# Minibinder variants against a pentapeptide repeat-containing protein

Target, a pentapeptide repeat-containing protein from the Terrabacteria group (possibly a single domain): MAAVEPLHLVGEDRCGEDLRDLDFTGAVFERCELRHADLSGVRTSGAVFTACDLAGVDLSASVHDGTAFVNCRLEGARLSTARFVGCKLTGSELTATTLLGFEIDGGDWTYVNLRGTDLRRMRLAGLRLAHADLGGADLRGADLTGADLTGANVHGTRLRDAELTDARLDGVALADAELAGAVLDLGGAIRLAESLGAVVR

Starting design, a minibinder of 75 residues: MNAEELAEEMLKAIKKSEDALFEFIRALRFVLSRKGFSEEEVNKIAEEAEKGNAEKYLEKYKEEVFEYFEDKKRR

This is the structural model for those sequences.
């Protein structure tokens, strides 16, 4: 059996196309236009999307293992029942996404834009969310145990009953979030006091 | 509106709001990535912009940022 080189597409316009029959194993997409493309139900493994415009893309029921979307636009993407395992979403835009049944299992979500998204009761333990924009997001009952939220924006974020033990909260203005019933450890309590202007010694 | 006018308005907004700063940083990340900067370079520049150097990078990339927001409006 001959070795098949992974797809490598650069600067291609595939907007609105049905891409479900492509082999995404190790695929590389650089600076591609993929708006409203149909990727529903696809499986990707070790794929890399860099600076791609995937606004409105259909990724419903897709499964991604170790795939990266770096500095991509995924605004309005359909992600219902999609599953991201060990994925990298660094700097990517995910506002207005459809997330019913969406699952995240680890990975690097630093600098991601999740403003206004519905993340209720999601399992986000240990997730790297440093500098993420979570403004207005709904994280009620979410498991953020051990998550890295260093420098994240939580203005108007709903964290009622969220689990935040062992989370990194350096530079997080926790007083800007709705925290009723949120579970903090001592370090988190100190960060909350500091966000209100207290000096803790 | 042209790139100069957008840059002036955006700089004013950034001085008043972290939300505006984050919006600029998202545009900057996409612009730099499209120009072929590596992930490490993009992260470094984005961090510098966030730490008070936003005006420098807005001035440098104002045409590309203008095009980013014009494209977003046409959606």
């Amino acid at each position: 059996m001959a070795a098949v080189e992974p797809l490598h597409l650069v600067g291609e316009d595939r907007c609105g196309e049905d891409l479900r029959d492509l082999d995404f194993t190790g695929a590389v997409f650089e600076r591609c236009e993929l708006r409203h493309a149909d990727l529903s139900g696809v499986r990707t493994s070790g794929a890399v999307f860099t600076a791609c415009d995937l606004a409105g893309v259909d990724l419903s029921a897709s499964v991604h293992d170790g795939t990266a979307f770096v500095n991509c636009r995924l605004e309005g993407a359909r992600l219902s029942t999609a599953r991201f395992v060990g994925c990298k979403l660094t700097g990517s835009e995910l506002t207005a996404t459809t997330l019913l049944g969406f699952e995240i299992d680890g990975g690097d979500w630093t600098y991601v834009n999740l403003r206004g998204t519905d993340l209720r009761r999601m399992r986000l333990a240990g997730l790297r969310l440093a500098h993420a924009d979570l403004g207005g997001a709904d994280l009620r009952g979410a498991d953020l145990t051990g998550a890295d939220l260093t420098g994240a924006n939580v203005h108007g974020t709903r964290l009622r009953d969220a689990e935040l033990t062992d989370a990194r909260l350096d530079g997080v203005a926790l007083a800007d979030a709705e925290l009723a019933g949120a579970v903090l450890d001592l370090g988190g309590a100190i960060r909350l006091a500091e966000s209100l202007g207290a000096v803790v010694r | 509106m042209n790139a100069e006018e957008l840059a002036e308005e955006m700089l004013k907004a950034i001085k008043k709001s972290e939300d505006a700063l984050f919006e600029f940083i998202r545009a900057l990340r996409f612009v730099l990535s499209r120009k072929g900067f590596s992930e490490e370079e993009v992260n470094k520049i984005a961090e510098e912009a966030e730490k008070g150097n936003a005006e420098k990078y807005l001035e440098k990339y104002k045409e590309e940022v203008f095009e980013y927001f014009e494209d977003k409006k046409r959606r």

The site runs across the target's repeats from R31 to H155, mostly on loops. It mixes charged side chains with polar and aromatic ones such as N71, Y111, N113 and H131. The binder lays helix 2 across this surface, with further contacts from helices 3 and 4 and its last residue.

All structures and binding changes here are computed predictions, not observations. Each round makes an edit to the incumbent, the best design so far, and is judged against it.

Round 1. R26T in the binder, compared with the starting design, produces tighter predicted binding. On helix 2, R26 lies against target N113 and forms a salt bridge with target D133. Threonine gives up that bridge, hydrogen bonds to N113 and rests against target E93. Binder D19 also settles against target R115, near D133, and gains a hydrogen bond to target H155, while binder D71 loses its bridge to target R73. A short polar side chain may let this part of the helix sit more snugly. R26T is carried forward.

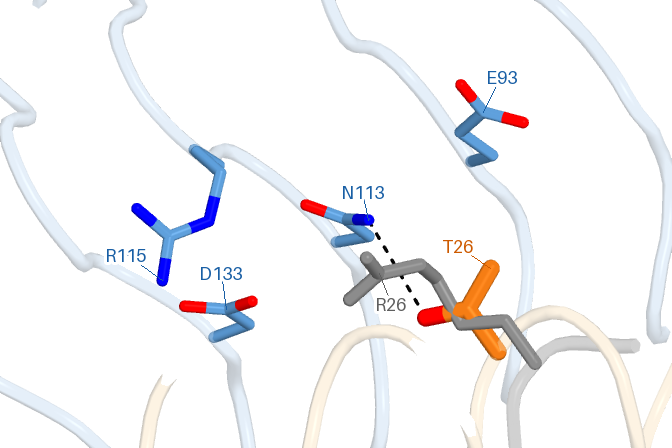
R26T near target E93, N113, R115 and D133, with the old side chain in gray, the new one in orange and target residues in blue. Each close-up shows one of several predicted models, with close polar atoms joined by dashes; some don't hold up in repeat predictions, and the text doesn't count them.

Round 2. Variant D19N behaves as a compromised binder in the prediction. D19, on helix 2, forms a salt bridge with target R115 and hydrogen bonds to target N153 and H155. Asparagine keeps only R115, through a hydrogen bond and packing. Binder F22 also loses touch with target A132, and binder E50 loses its hydrogen bond to target H131. The thinner network probably outweighs any relief from removing a negative charge near target D133. D19 stays.

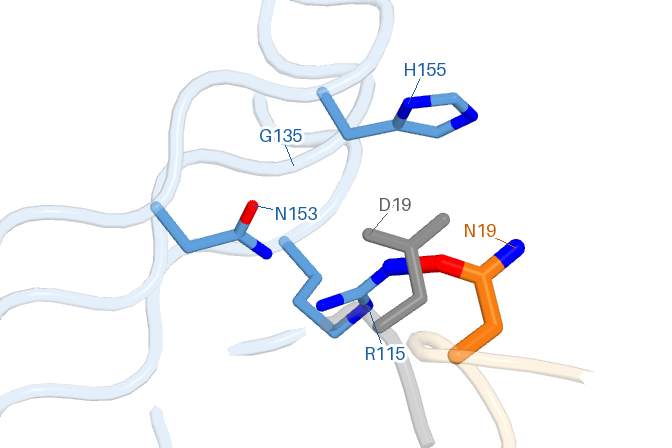
D19N with target R115, G135, N153 and H155.

Round 3. As modelled, E39Q is a loss for binding. E39, on helix 3, lies against target V70 and pairs with target K88. Glutamine is nearly the same size but neutral, so the salt bridge goes and only a glancing contact with V70 remains. The charge seems to be what holds this side chain in place. The incumbent keeps E39.

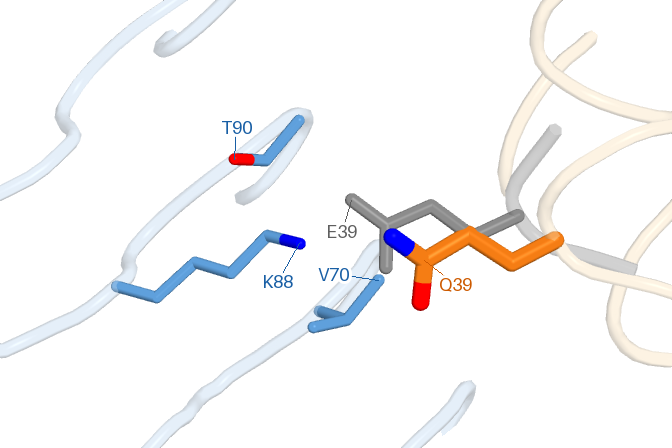
E39Q with target V70, K88 and T90.

Round 4. All told, the R34W variant is predicted to bind the target more weakly. R34, on helix 2, rests against target R31 and A51, bridges to target E33 and hydrogen bonds to the backbone of A51. Tryptophan retains only the R31 contact, although binder D71 regains its bridge to target R73. The lost polar contacts, the bulky ring or both could be responsible. The edit is dropped.

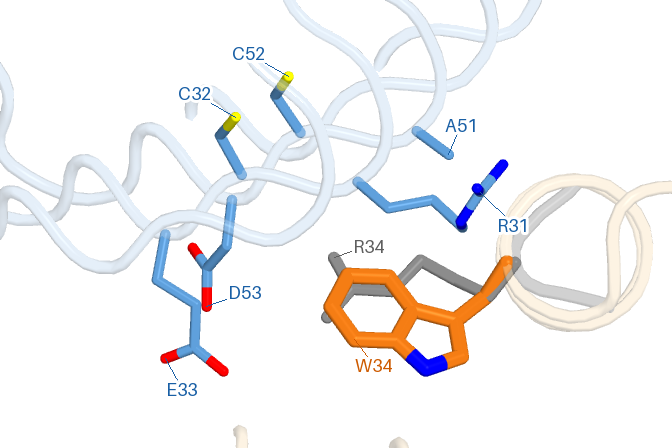
R34W among target R31, E33, A51 and D53.

Round 5. D19L, set against the incumbent, produces far looser predicted binding. Where aspartate links target R115, N153 and H155, leucine offers neither charge nor side-chain hydrogen bonds. The variant cannot be placed reliably on the target, so its contacts are unknown. A hydrophobic group is probably a poor match for such a polar patch, and D19 remains.

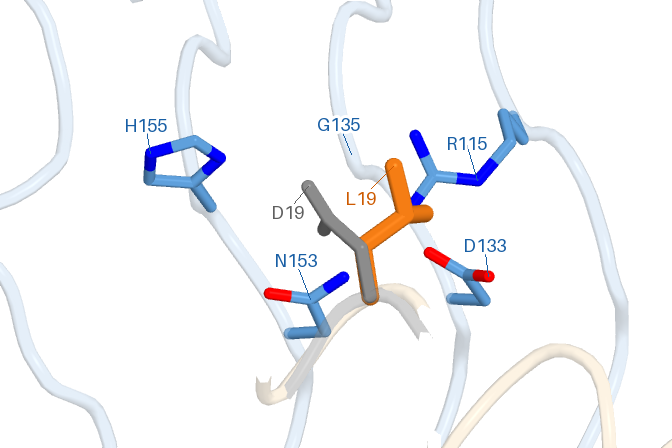
D19L laid onto the incumbent's pose, near target R115, D133, N153 and H155.

Round 6. Variant F30V is modelled as a severely compromised binder. The ring of F30 extends from helix 2 to meet target A51 and R73, whereas the valine variant has no dependable binding orientation. Valine is also hydrophobic, but it is shorter and its branched shape suits helices less well, so it may fail to fill this space. F30 is retained.

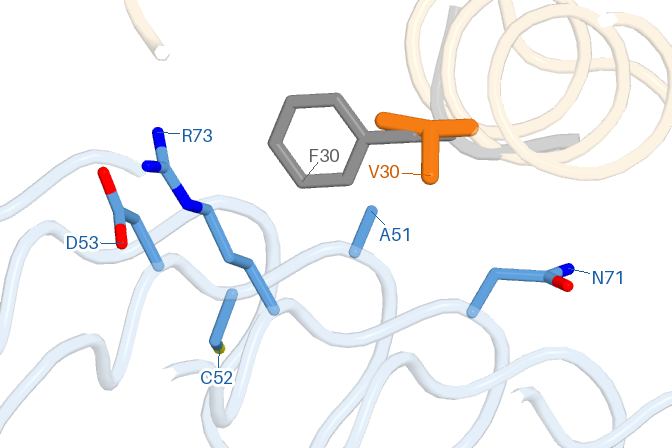
F30V with target A51, D53, N71 and R73.

Round 7. On the prediction, K72Y is a large loss for binding. K72, on helix 4, lies along target E75 and forms a salt bridge with target E93. Tyrosine puts a bulky neutral ring where a flexible positive side chain meets these acids. That mismatch is a plausible cause, but the modelled complex is too uncertain to show new contacts. The incumbent stands.

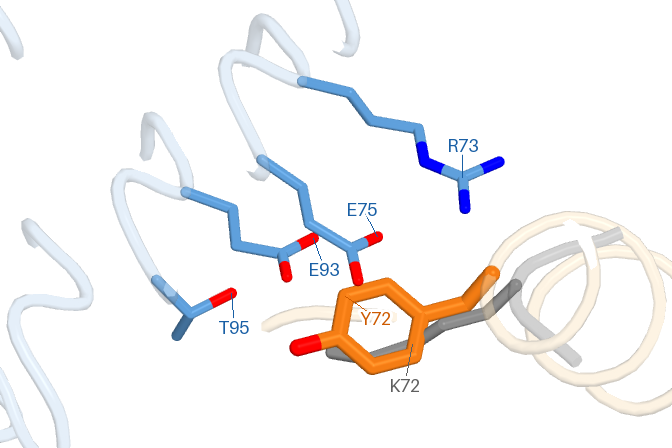
K72Y laid onto the incumbent's pose, near target R73, E75, E93 and T95.

Round 8. Overall, the R34D variant is expected to bind about as well as the incumbent. Aspartate loses the bridge to target E33 and the backbone hydrogen bond, and only grazes target R31 and A51. Binder D71 regains its bridge to target R73, but it does so with tryptophan too, so that cannot explain the difference between them. Arginine's polar contacts appear dispensable, which makes bulk or shape the likelier problem in round 4. R34 stays.

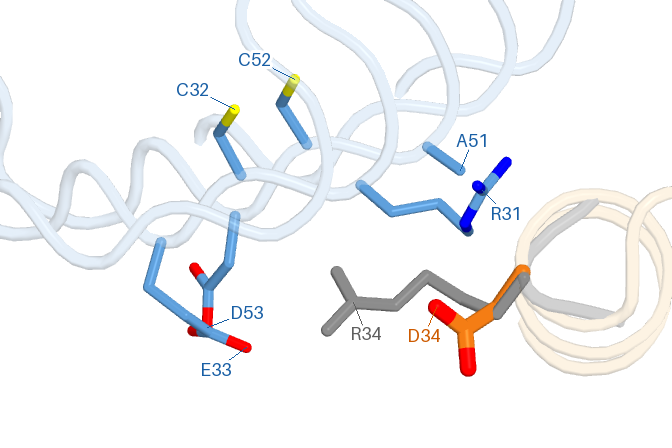
R34D among target R31, E33, A51 and D53.

Round 9. A46S in the binder produces tighter computed binding than the incumbent. A46, on helix 3, has no steady contact with the target. Serine brushes target Y111, and binder E50 now also leans against target H131. A small hydroxyl group may extend the interface here without crowding it, though such light contacts explain the gain only in part. A46S joins R26T in the incumbent.

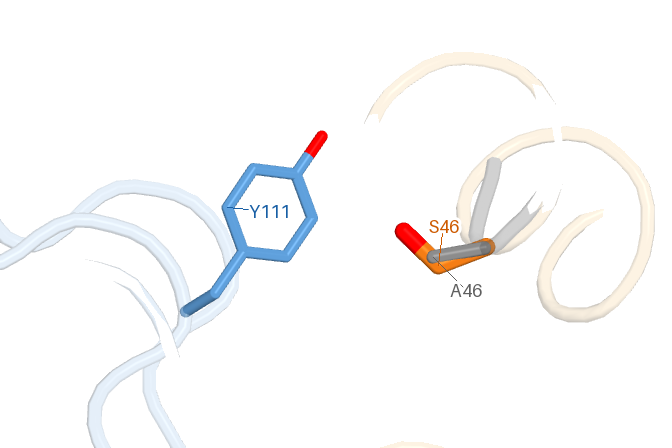
A46S beside target Y111.

Round 10. Variant E50L behaves as an improved binder in the model. E50, further along helix 3, both touches target H131 and hydrogen bonds to it. Leucine gives up the hydrogen bond and keeps the packing. A nonpolar side chain can cover the histidine ring without the cost of drawing a charge out of water, which may be worth more than the bond. The incumbent becomes R26T/A46S/E50L.

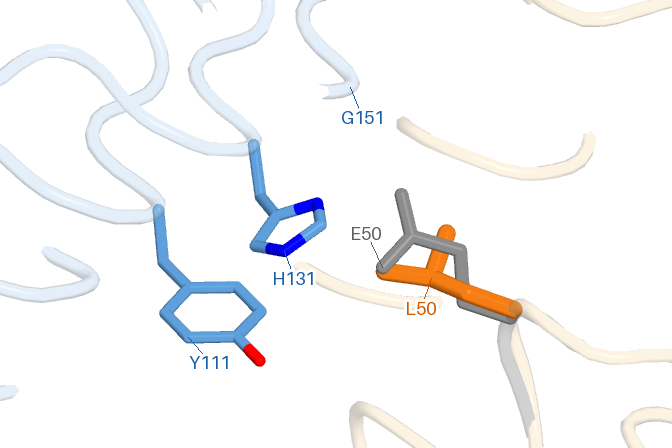
E50L with target Y111, H131 and G151.

Round 11. As computed, K72D is a loss for binding. Reversing the charge removes the salt bridge to target E93 and sets an acid near target E75. The aspartate does pair with target R73, but binder D71 loses its own bridge to that residue, so this amounts to a swap. Together with K72Y, the result suggests that position 72 is best served by a positive charge. K72 is kept.

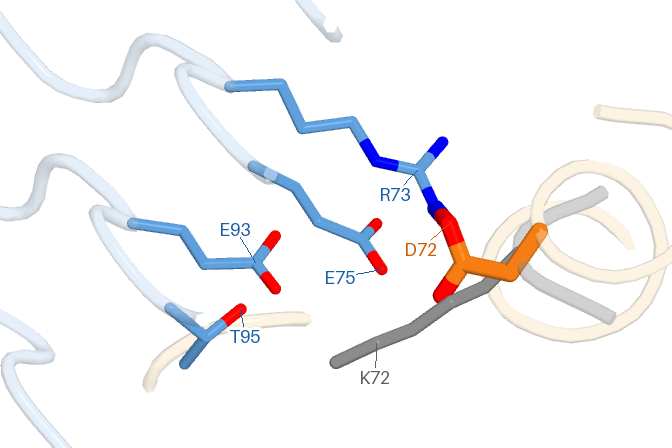
K72D with target R73, E75, E93 and T95.

Round 12. All told, the T26S variant is predicted to bind much as the incumbent does. Serine keeps the hydrogen bond to target N113 and rests against that residue in place of target E93, while binder Y68 loses a hydrogen bond to E93. A small side chain with a hydroxyl seems to be what counts, with threonine's methyl group adding little. T26 remains.

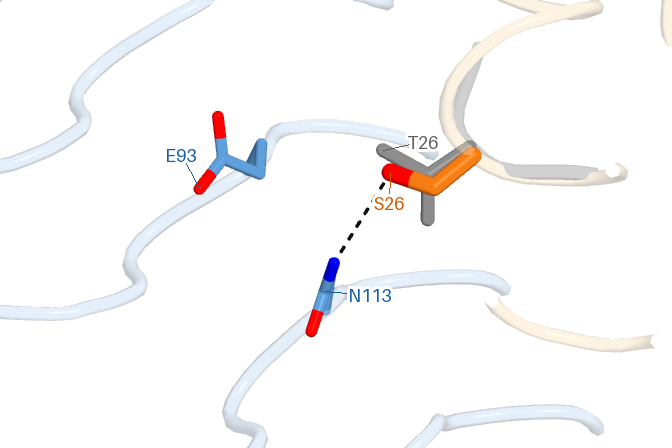
T26S with target E93 and N113.

Round 13. N53S in the binder, compared with the incumbent, produces roughly equivalent predicted binding. Neither asparagine nor serine makes a lasting contact with the target from this helix 4 position, which fits the lack of an effect. The edit is not carried forward.

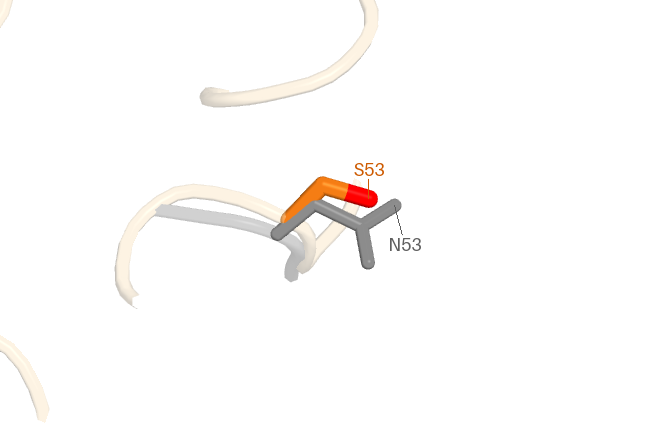
N53S, with no target residue close enough to be drawn.

Round 14. Variant E47Q is modelled as a binder about equal to the incumbent. E47, on helix 3, only skims target Y111. Glutamine hydrogen bonds to target Y111 and H131 and lies against the histidine. The added contacts bring no clear benefit, perhaps because they replace similar hydrogen bonds to water. E47 stays.

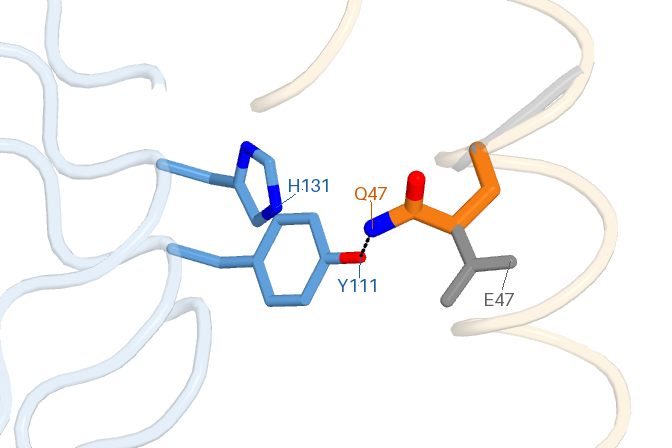
E47Q with target Y111 and H131.

Round 15. By the prediction, R29N is a loss for binding. R29 reaches from helix 2 to hydrogen bond with target N71 and stretches along target G91 and Y111. Asparagine hardly reaches any of them. Binder F30 also loses contact with target A51, and a new contact between binder N43 and target Y111 does not make up the difference. Arginine's length is probably needed to span these repeats, and R29 is retained.

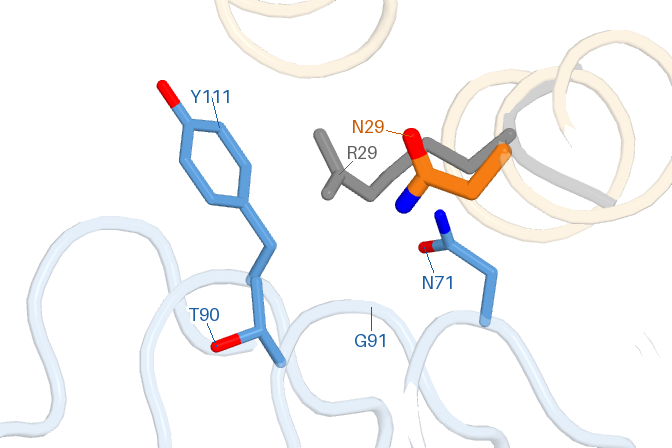
R29N with target N71, T90, G91 and Y111.

Round 16. On balance, the D19N variant, now made on R26T/A46S/E50L, is expected to bind about as well as the incumbent. Asparagine again loses the salt bridge to target R115, but makes a backbone hydrogen bond with it. Unlike in round 2, it stays against target H155 and keeps the hydrogen bond to target N153. The helix 3 edits may steady the interface enough to tolerate the lost charge, though neither is isolated as the cause. D19 stays.

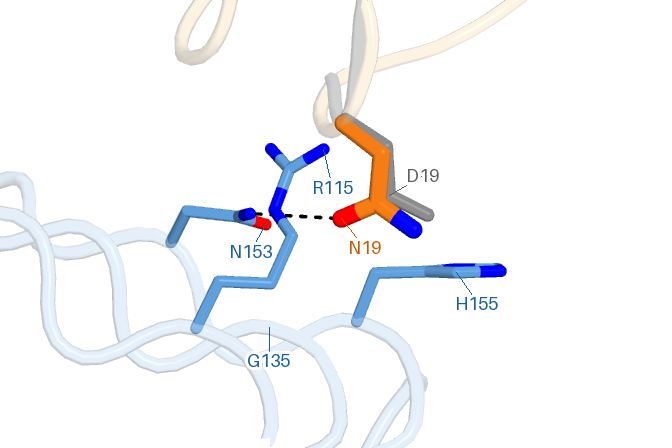
D19N with target R115, G135, N153 and H155.

The best design overall is R26T/A46S/E50L. It is predicted to bind far better than the start, and its interface is modelled with confidence.

Final sequence: MNAEELAEEMLKAIKKSEDALFEFITALRFVLSRKGFSEEEVNKISEEALKGNAEKYLEKYKEEVFEYFEDKKRR

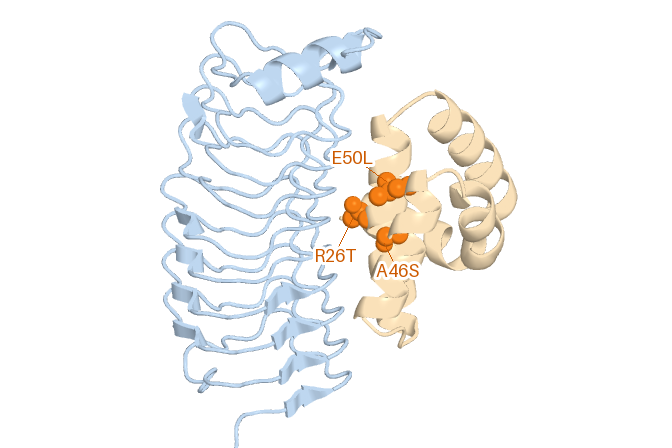
The whole final complex, with the target in pale blue, the binder in pale orange and the side chains that differ from the start as orange spheres.

The predictions favor a binder whose helix 2 carries the interface with side chains of well-matched size. That means a small hydroxyl residue at 26 for target N113, a long arginine at 29 across target N71, G91 and Y111, and phenylalanine at 30 against target A51 and R73. Position 19 needs a polar partner for target R115, N153 and H155, with aspartate the more dependable choice and asparagine tolerated only in the later design.

On the flanking helices, they favor serine at 46 beside target Y111, leucine at 50 against target H131, an acid at 39 for target K88 and lysine at 72 for target E93. Binder positions 47 and 53 accept the mild edits tried, and 34 accepts either arginine or aspartate. The predictions argue against a hydrophobic residue at 19, shorter side chains at 29 or 30, a bulky ring at 34, and removing the complementary charge at 39 or 72.